# Tuning a nanobody against an AsnC family transcriptional regulator

A long, positively charged arginine sits on a helix at this binding site, with a glutamate, a hydrophobic patch and a β-strand for company. The target is an AsnC family transcriptional regulator from the TACK group of archaea.

Target sequence: MVDVAIKAYVLFKVSSGAERELCRKISNLDEVLEASVIYGEYDLIAKVKVGDLPELETFLTEKMRTLPSVILTSTMIVAREYKGKSERNRMNTVNTKEKT

Starting nanobody: EVQLVESGGGVVQPGGSLRLSCAASGFTFSGYLMYWYRQAAGIERELIASILNPRITSYVDSVKGRFTISRDNSENTMYLQMNSLRAEDTGLYYCAKSALPLTFRVADPSAYKYWGQGTLVTVSS

Predicted structure:
């Protein structure tokens, strides 16, 4: 029996000026659901999905650790996820699109 | 330096129980994912259980419901409670620490995977 997939947020501090190019590279990784350049304590955030804890470590060591210009990563595992009202409404509307 | 020392192995009959321990030193134990692996003769090492904290664990299907991984961060020790043991559980059991902690700095000197030397579990009638 396979465990429930793990979602996590990986926060990055990166070298000045590397934010956009690195974010684009991160967004192209198979495990990455979305990536953003952010303002604040960290420079980038990526939402990732992996199958279990060993896959999370493999992803962090083989793909995140080896990215150029990364100074620090901080990984936060999703305990519970709720979709926003507008996303729930969009998903519900998809089933009625065939009326038009 | 990083050390992982397993103990608690032994000879047990089918249906029996054992509790393995892994004493850790040389790194900030609470920041790392920890693993139990086992290796039967002639087979590659198999990951069987993983733990970050009591709420985030994973198991391979063959041990789910029978084995329980746990950790005590105040004692720098990880455990594997093995119940309902079967002959196919026979093997050398290793603990391992992840290469990276959840908060990773590039210059972290502990950024390598480490393994213990293993403790032998024999399940036979």
């Amino acid at each position: 029996m396979v465990d429930v997939a793990i979602k996590a947020y990986v926060l990055f501090k990166v070298s000045s000026g590397a934010e956009r190019e690195l974010c684009r590279k991160i967004s192209n990784l198979d495990e990455v659901l979305e990536a953003s350049v952010i303002y604040g304590e960290y420079d980038l955030i990526a939402k990732v999905k992996v199958g279990d804890l060993p896959e999370l470590e493999t992803f962090l060591t083989e793909k995140m650790r080896t990215l150029p210009s990364v100074i620090l990563t901080s990984t936060m595992i999703v305990a519970r996820e709720y979709k926003g009202k507008s996303e729930r409404n969009r998903m519900n509307t998809v089933n009625t699109k065939e009326k038009t | 330096e990083v050390q992982l020392v397993e103990s608690g192995g032994g000879v047990v009959q089918p249906g029996g129980s054992l509790r393995l321990s892994c004493a850790a030193s040389g790194f900030t134990f609470s920041g790392y994912l920890m693993y139990w692996y086992r290796q039967a003769a002639g087979i590659e090492r198999e990951l069987i259980a993983s733990i970050l904290n009591p709420r985030i664990t994973s198991y391979v299907d063959s041990v789910k419901g029978r084995f329980t991984i746990s950790r005590d961060n105040s004692e720098n020790t990880m455990y594997l409670q093995m119940n309902s043991l079967r002959a196919e559980d026979t093997g050398l059991y290793y603990c391992a620490k992840s290469a990276l902690p959840l908060t990773f700095r590039v210059a972290d000197p502990s950024a390598y995977k480490y393994w213990g030397q293993g403790t032998l579990v024999t399940v036979s009638s």

Residues are numbered sequentially along each chain, not by an antibody scheme. At the start, the binder's CDR3 pairs with the target strand from I71 to T75 and reaches helix residues E57, T61 and R65, while CDR1 and CDR2 cover target L53 and P54.

All structures and outcomes here are computed rather than measured. Each candidate is built on, and compared with, the best design so far, called the baseline.

## 1. S58M, S98R and L100W

According to the prediction, this variant binds worse than the baseline. Originally, binder S58 rests against target D3, S98 against E57, and L100 against T61 and R65. The mutant cannot be placed reliably, so no single mutation can be blamed.

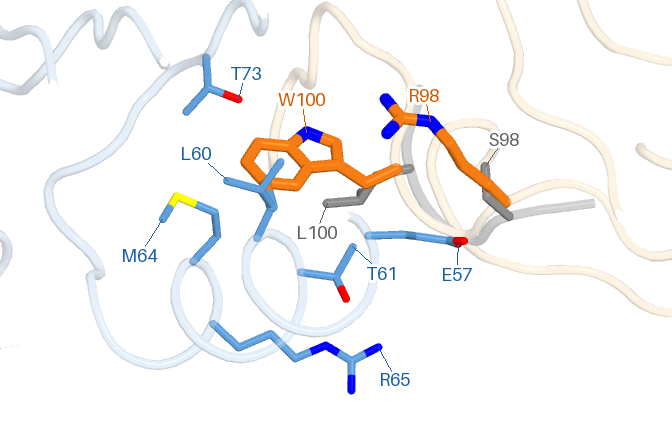
L100W and S98R near target E57, T61 and R65, with old side chains gray, new ones orange and target residues blue. Throughout, dashed lines are the polar contacts of just the one model drawn; only those that persist from model to model count as bonds in the text.

## 2. S98R

Under S98R alone, the interface is predicted to weaken. Arginine might seem a natural partner for target E57, but no dependable pose emerges. Perhaps the serine's place in CDR3 is too cramped for it.

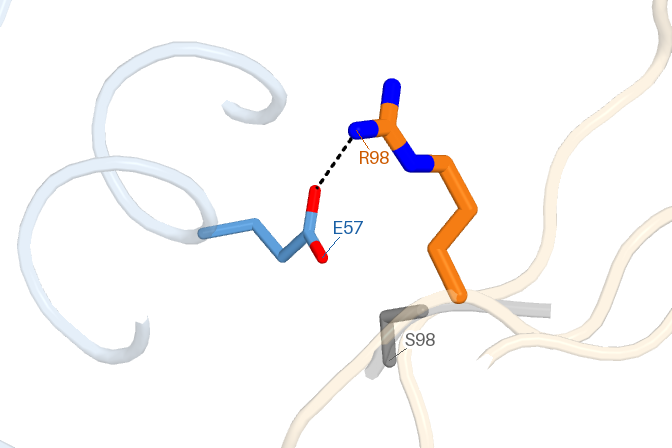
S98R beside target E57.

## 3. S58R

The S58R variant is expected to bind about as tightly as the baseline. This CDR2 arginine keeps the serine's contact with target D3 and reaches I6 and L53, while binder S50 loses target P54. The changes may cancel, and the serine stays.

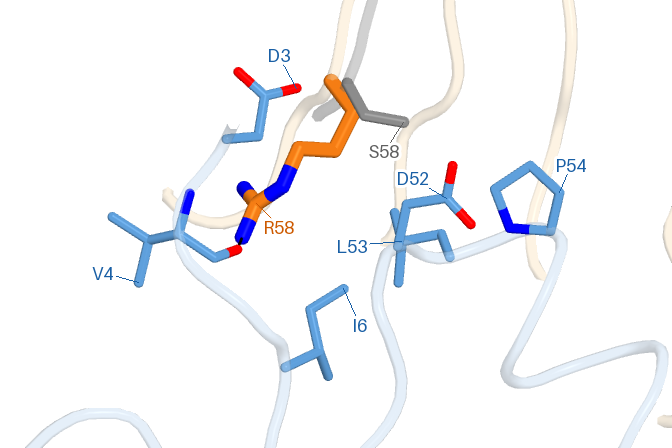
S58R among target D3, I6, L53 and P54.

## 4. A99R

A99R raises predicted affinity. Like alanine, the CDR3 arginine hydrogen-bonds to target E57 through its backbone, but it also lies against T61. That added packing may outweigh both the nearby like charge of target R65 and the loss of binder S50's contact with P54. A99R joins the baseline.

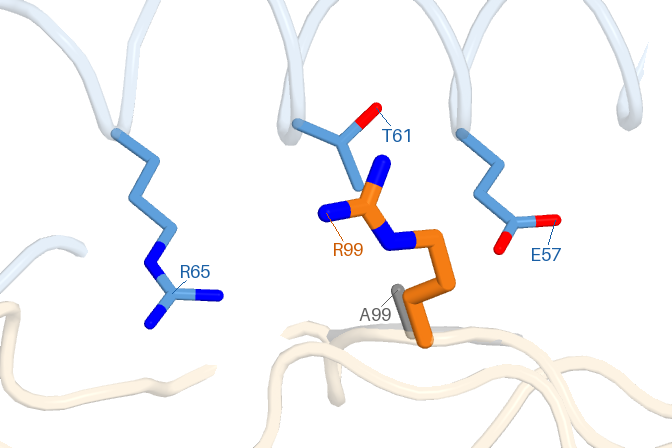
A99R with target E57, T61 and R65.

## 5. S98K

The prediction has S98K binding far worse than the baseline. Serine's contact with target E57 gives way to an uncertain pose. Lysine echoes arginine here, suggesting that an opposite charge cannot compensate for a poor fit.

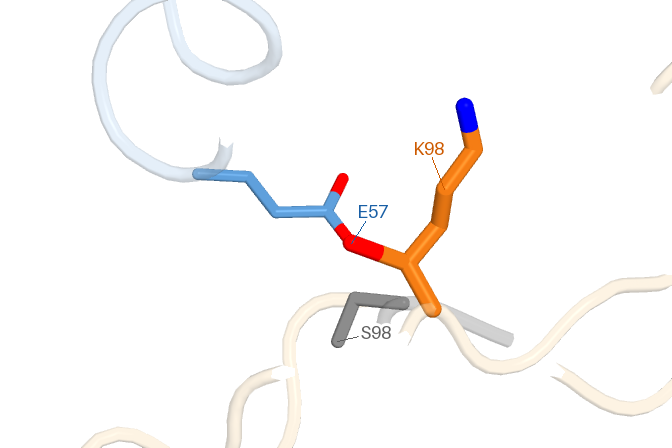
S98K beside target E57.

## 6. S50Y, F104Q and R105I

Under these mutations, the modelled interface becomes far weaker. In the baseline, binder S50 touches target L53, R105 touches L72, and F104 packs against R65 and T73 while pairing with the T73 backbone. Crowding at position 50 or loss of the aromatic ring at 104 could hurt, but there is no trustworthy structure to decide.

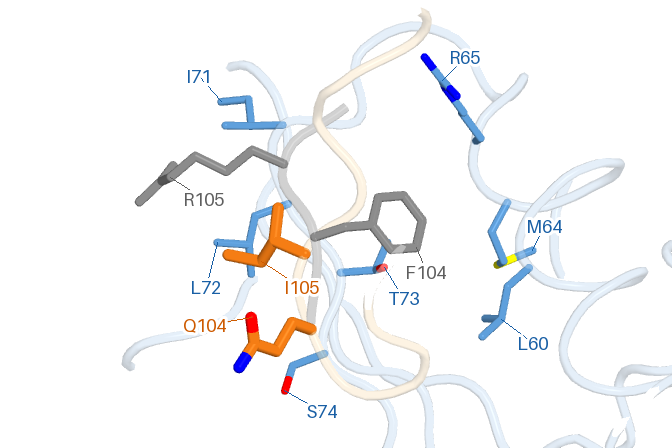
F104Q and R105I, laid onto the earlier design's pose, near target R65, L72 and T73.

## 7. P109L

The P109L variant is predicted to bind about as tightly as the baseline. The CDR3 proline only grazes target R65, whereas leucine packs against it. However, binder L100 and F104 lose their contacts with that arginine, an apparently even trade. Proline stays.

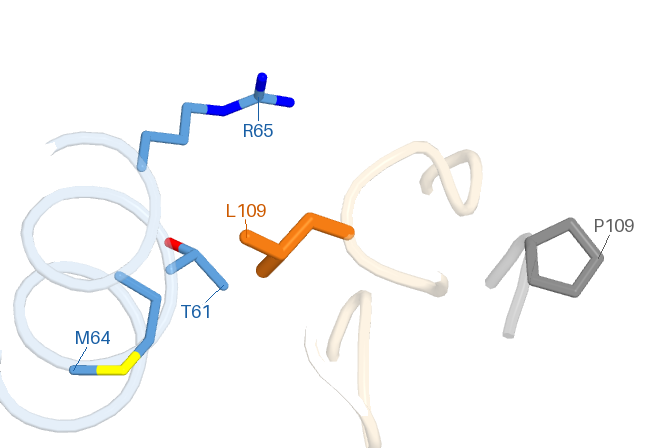
P109L near target T61, M64 and R65, with the old binder laid onto the new pose.

## 8. V106P

V106P raises computed affinity. Proline keeps valine's packing against target V70 but, having no amide hydrogen, gives up the backbone hydrogen bond with I71. Binder R105 also loses target L72. These contacts do not explain the gain, though proline may stiffen CDR3 in a useful shape. V106P is carried forward.

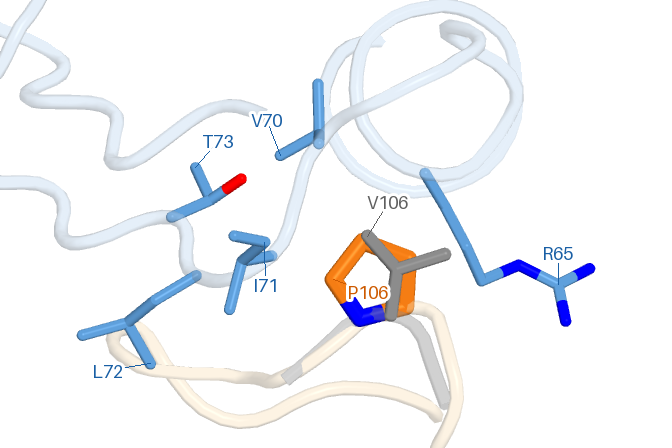
V106P with target R65, V70, I71 and L72.

## 9. Y35T, L52W and Y59F

According to the prediction, this variant binds far worse than the baseline. Beforehand, binder Y35 in CDR1 hydrogen-bonds to target E57, L52 covers L53 and I77, and Y59 skims M1. Afterward, the pose is unreliable. Threonine may be too short to reach E57, or tryptophan too bulky, but the effects cannot be separated.

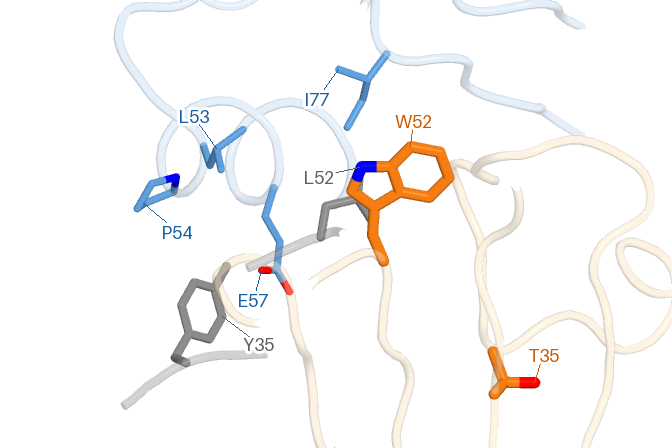
L52W and Y35T near target L53, P54, E57 and I77.

## 10. S58W, R99G and S110E

With these mutations, the interface is expected to become much weaker. Binder W58 packs against target D52, L53 and P54, which serine only brushed. G99 loses the backbone hydrogen bond to target E57, and E110 finds no lasting partner where serine grazed R65.

Elsewhere, binder S50 and L52 lose target L53 and S98 loses E57, although R105 regains L72. New local contacts can accompany wider disruption.

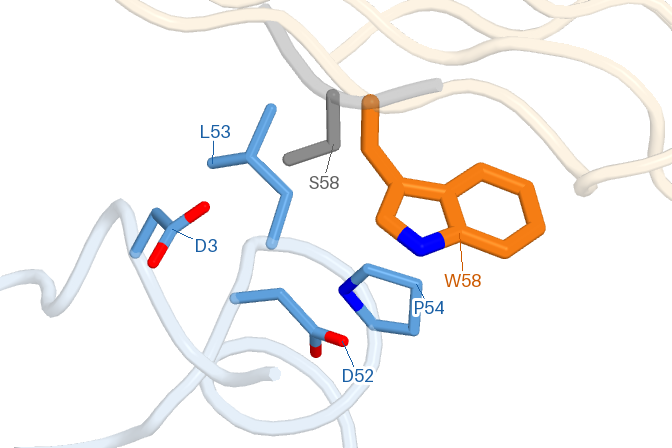
S58W among target D3, D52, L53 and P54.

## 11. R99G

The R99G variant is predicted to bind far less tightly than the baseline. Arginine's backbone bonds to target E57, while the glycine variant has no convincing pose. Since alanine also makes that bond, glycine's flexibility may be the problem. This mutation could account for much of the previous candidate's decline.

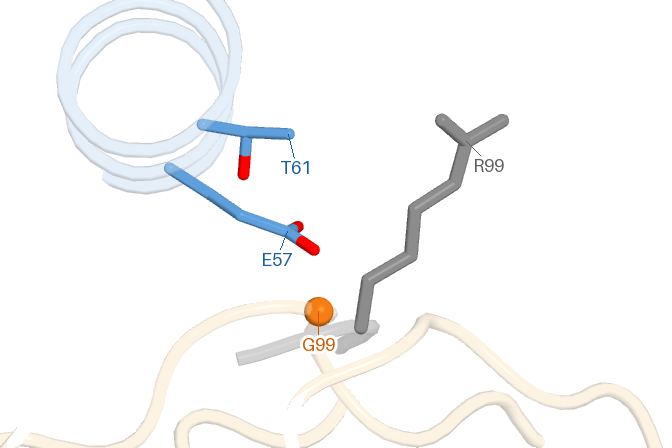
R99G near target E57 and T61.

## 12. L52A

L52A increases modelled affinity. The smaller CDR2 side chain keeps target L53 but releases I77, which binder L102 now contacts. Binder R105 also returns to target L72. Trimming CDR2 may let CDR3 settle more closely along the strand. L52A enters the baseline.

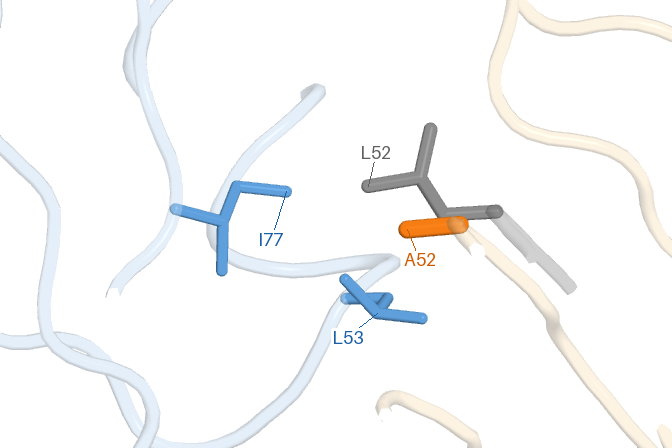
L52A beside target L53 and I77.

## 13. R55G, S110E and A111P

The prediction has this variant binding better than the baseline. R55G removes a CDR2 positive charge near target R80, leaving no stable contact. In CDR3, E110 packs against and salt-bridges target R65, which serine scarcely reached. Position 111 has no steady contact before or after, but binder D108 gains a backbone hydrogen bond to R65.

Better charge matching is a plausible reason, although no mutation is isolated and E110 forms no such bridge in candidate 10. All three are carried forward.

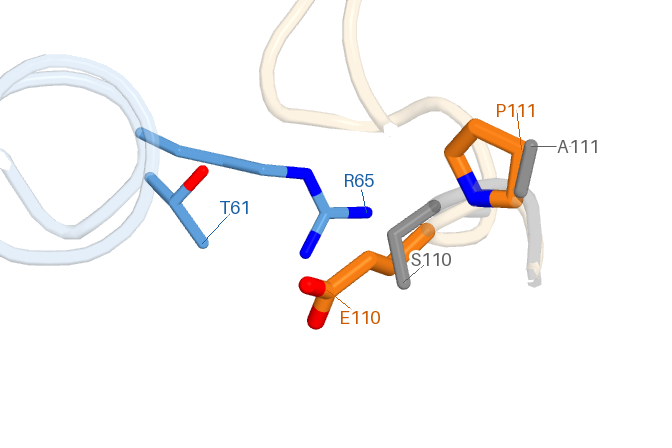
S110E and A111P near target T61 and R65.

## 14. P109L

Under P109L, the predicted interface now becomes far weaker. Leucine presses against target T61 and R65, and binder L100 and F104 again lose R65. Binder S58 also loses its hydrogen bond to the target L53 backbone, while K113 gains a salt bridge with E57. The same mutation is neutral in candidate 7, so the remodelled, more proline-rich loop may be less able to accommodate it.

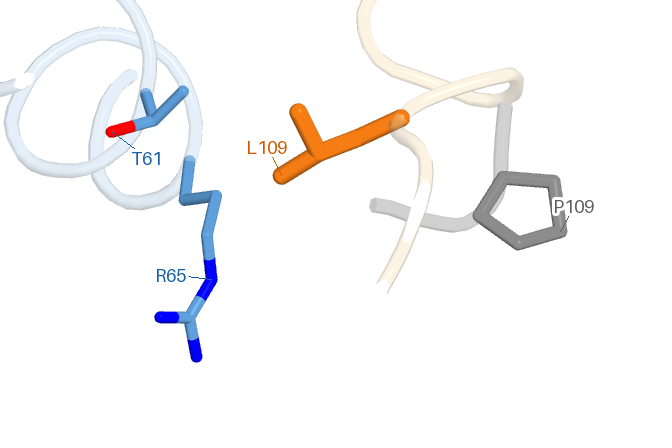
P109L near target T61 and R65, with the old binder laid onto the new pose.

## 15. L100T

The L100T variant is expected to bind about as tightly as the baseline. Threonine keeps leucine's packing against target L60 and T61, hydrogen-bonds to T61 and adds a backbone bond to E57. It no longer reaches R65, and binder E110 loses its salt bridge there. Gains and losses seem to balance, and leucine stays.

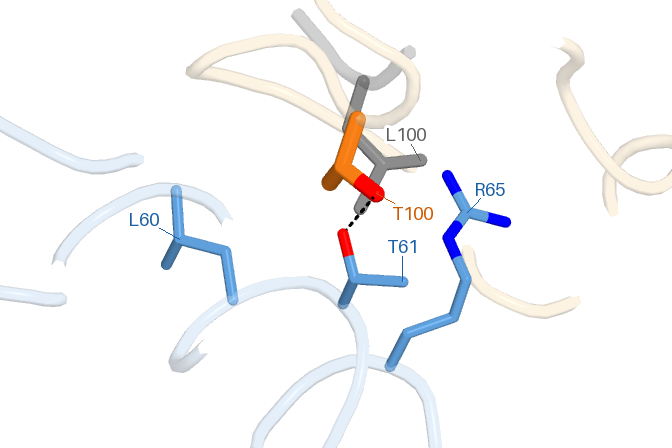
L100T with target L60, T61 and R65.

## 16. P101G, A107G and P109L

Together, these CDR3 mutations leave predicted affinity about unchanged. Positions 101 and 107 make no lasting target contact in either form, while L109 again meets target T61 and R65. Among other shifts, binder F104 gains target M64, and D108 loses its bond to R65. The glycines may provide enough slack to tolerate the leucine. The baseline stands.

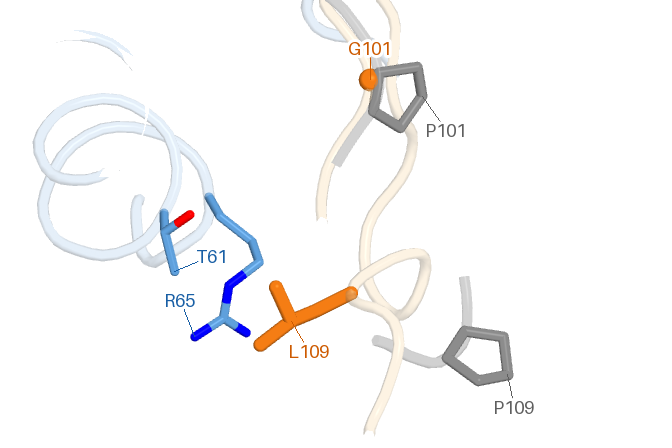
P109L and P101G with target T61 and R65, the old binder laid onto the new pose.

## 17. S98D

According to the prediction, S98D binds far worse than the baseline. Aspartate still touches target E57 but puts a negative charge beside it. Binder Y35 loses its hydrogen bond to E57 and its packing against E57 and P54. Repulsion probably contributes, though the positive replacements fare poorly too, suggesting a need for something small and neutral.

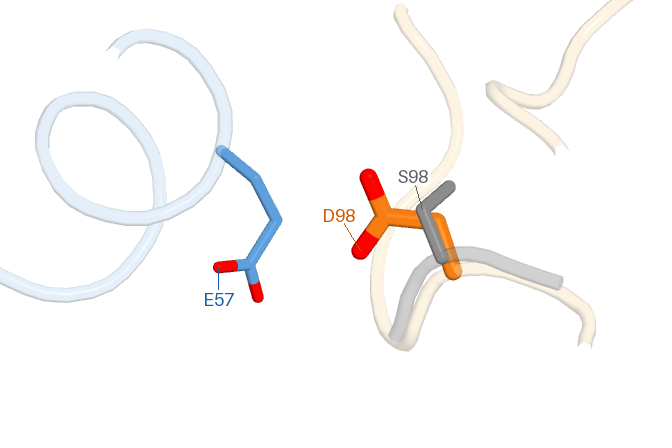
S98D beside target E57.

## The resulting design

The best design is candidate 13, carrying L52A, R55G, A99R, V106P, S110E and A111P. It is predicted to bind far better than the starting nanobody, with a confidently modelled interface.

Final sequence: EVQLVESGGGVVQPGGSLRLSCAASGFTFSGYLMYWYRQAAGIERELIASIANPGITSYVDSVKGRFTISRDNSENTMYLQMNSLRAEDTGLYYCAKSRLPLTFRPADPEPYKYWGQGTLVTVSS

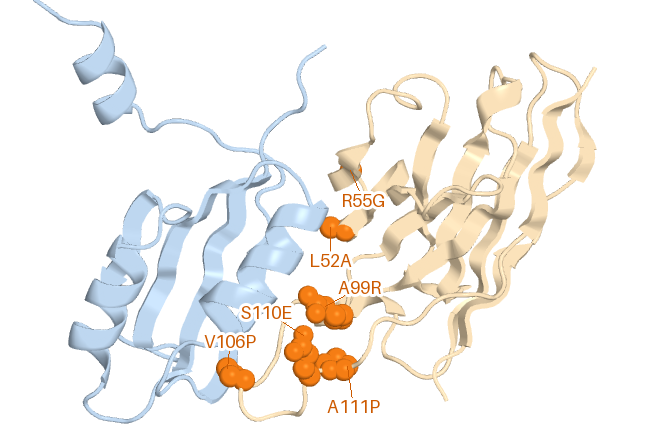
The whole final complex, with the target pale blue, the binder pale orange and side chains that differ from the start as orange spheres.

## What this target wants

The predictions favor a CDR3 that pairs with the target strand, joining the backbones of binder L102 and F104 to target T75 and T73, with proline at 106 against V70. Around target R65, they favor packing from binder L100 and F104 and, as part of a combined change, glutamate at 110. Threonine is tolerated at 100.

At target E57, the preferred binder arrangement is a hydrogen-bonding tyrosine at 35, a small neutral serine at 98 and arginine at 99. Over target L53, alanine at binder position 52 fares better than leucine.

The predictions argue against charged residues at 98, glycine at 99, and leucine at 109 when added alone to the final loop. Enlarging CDR2 side chains brings no predicted gain in these candidates, though most such changes come mixed with others.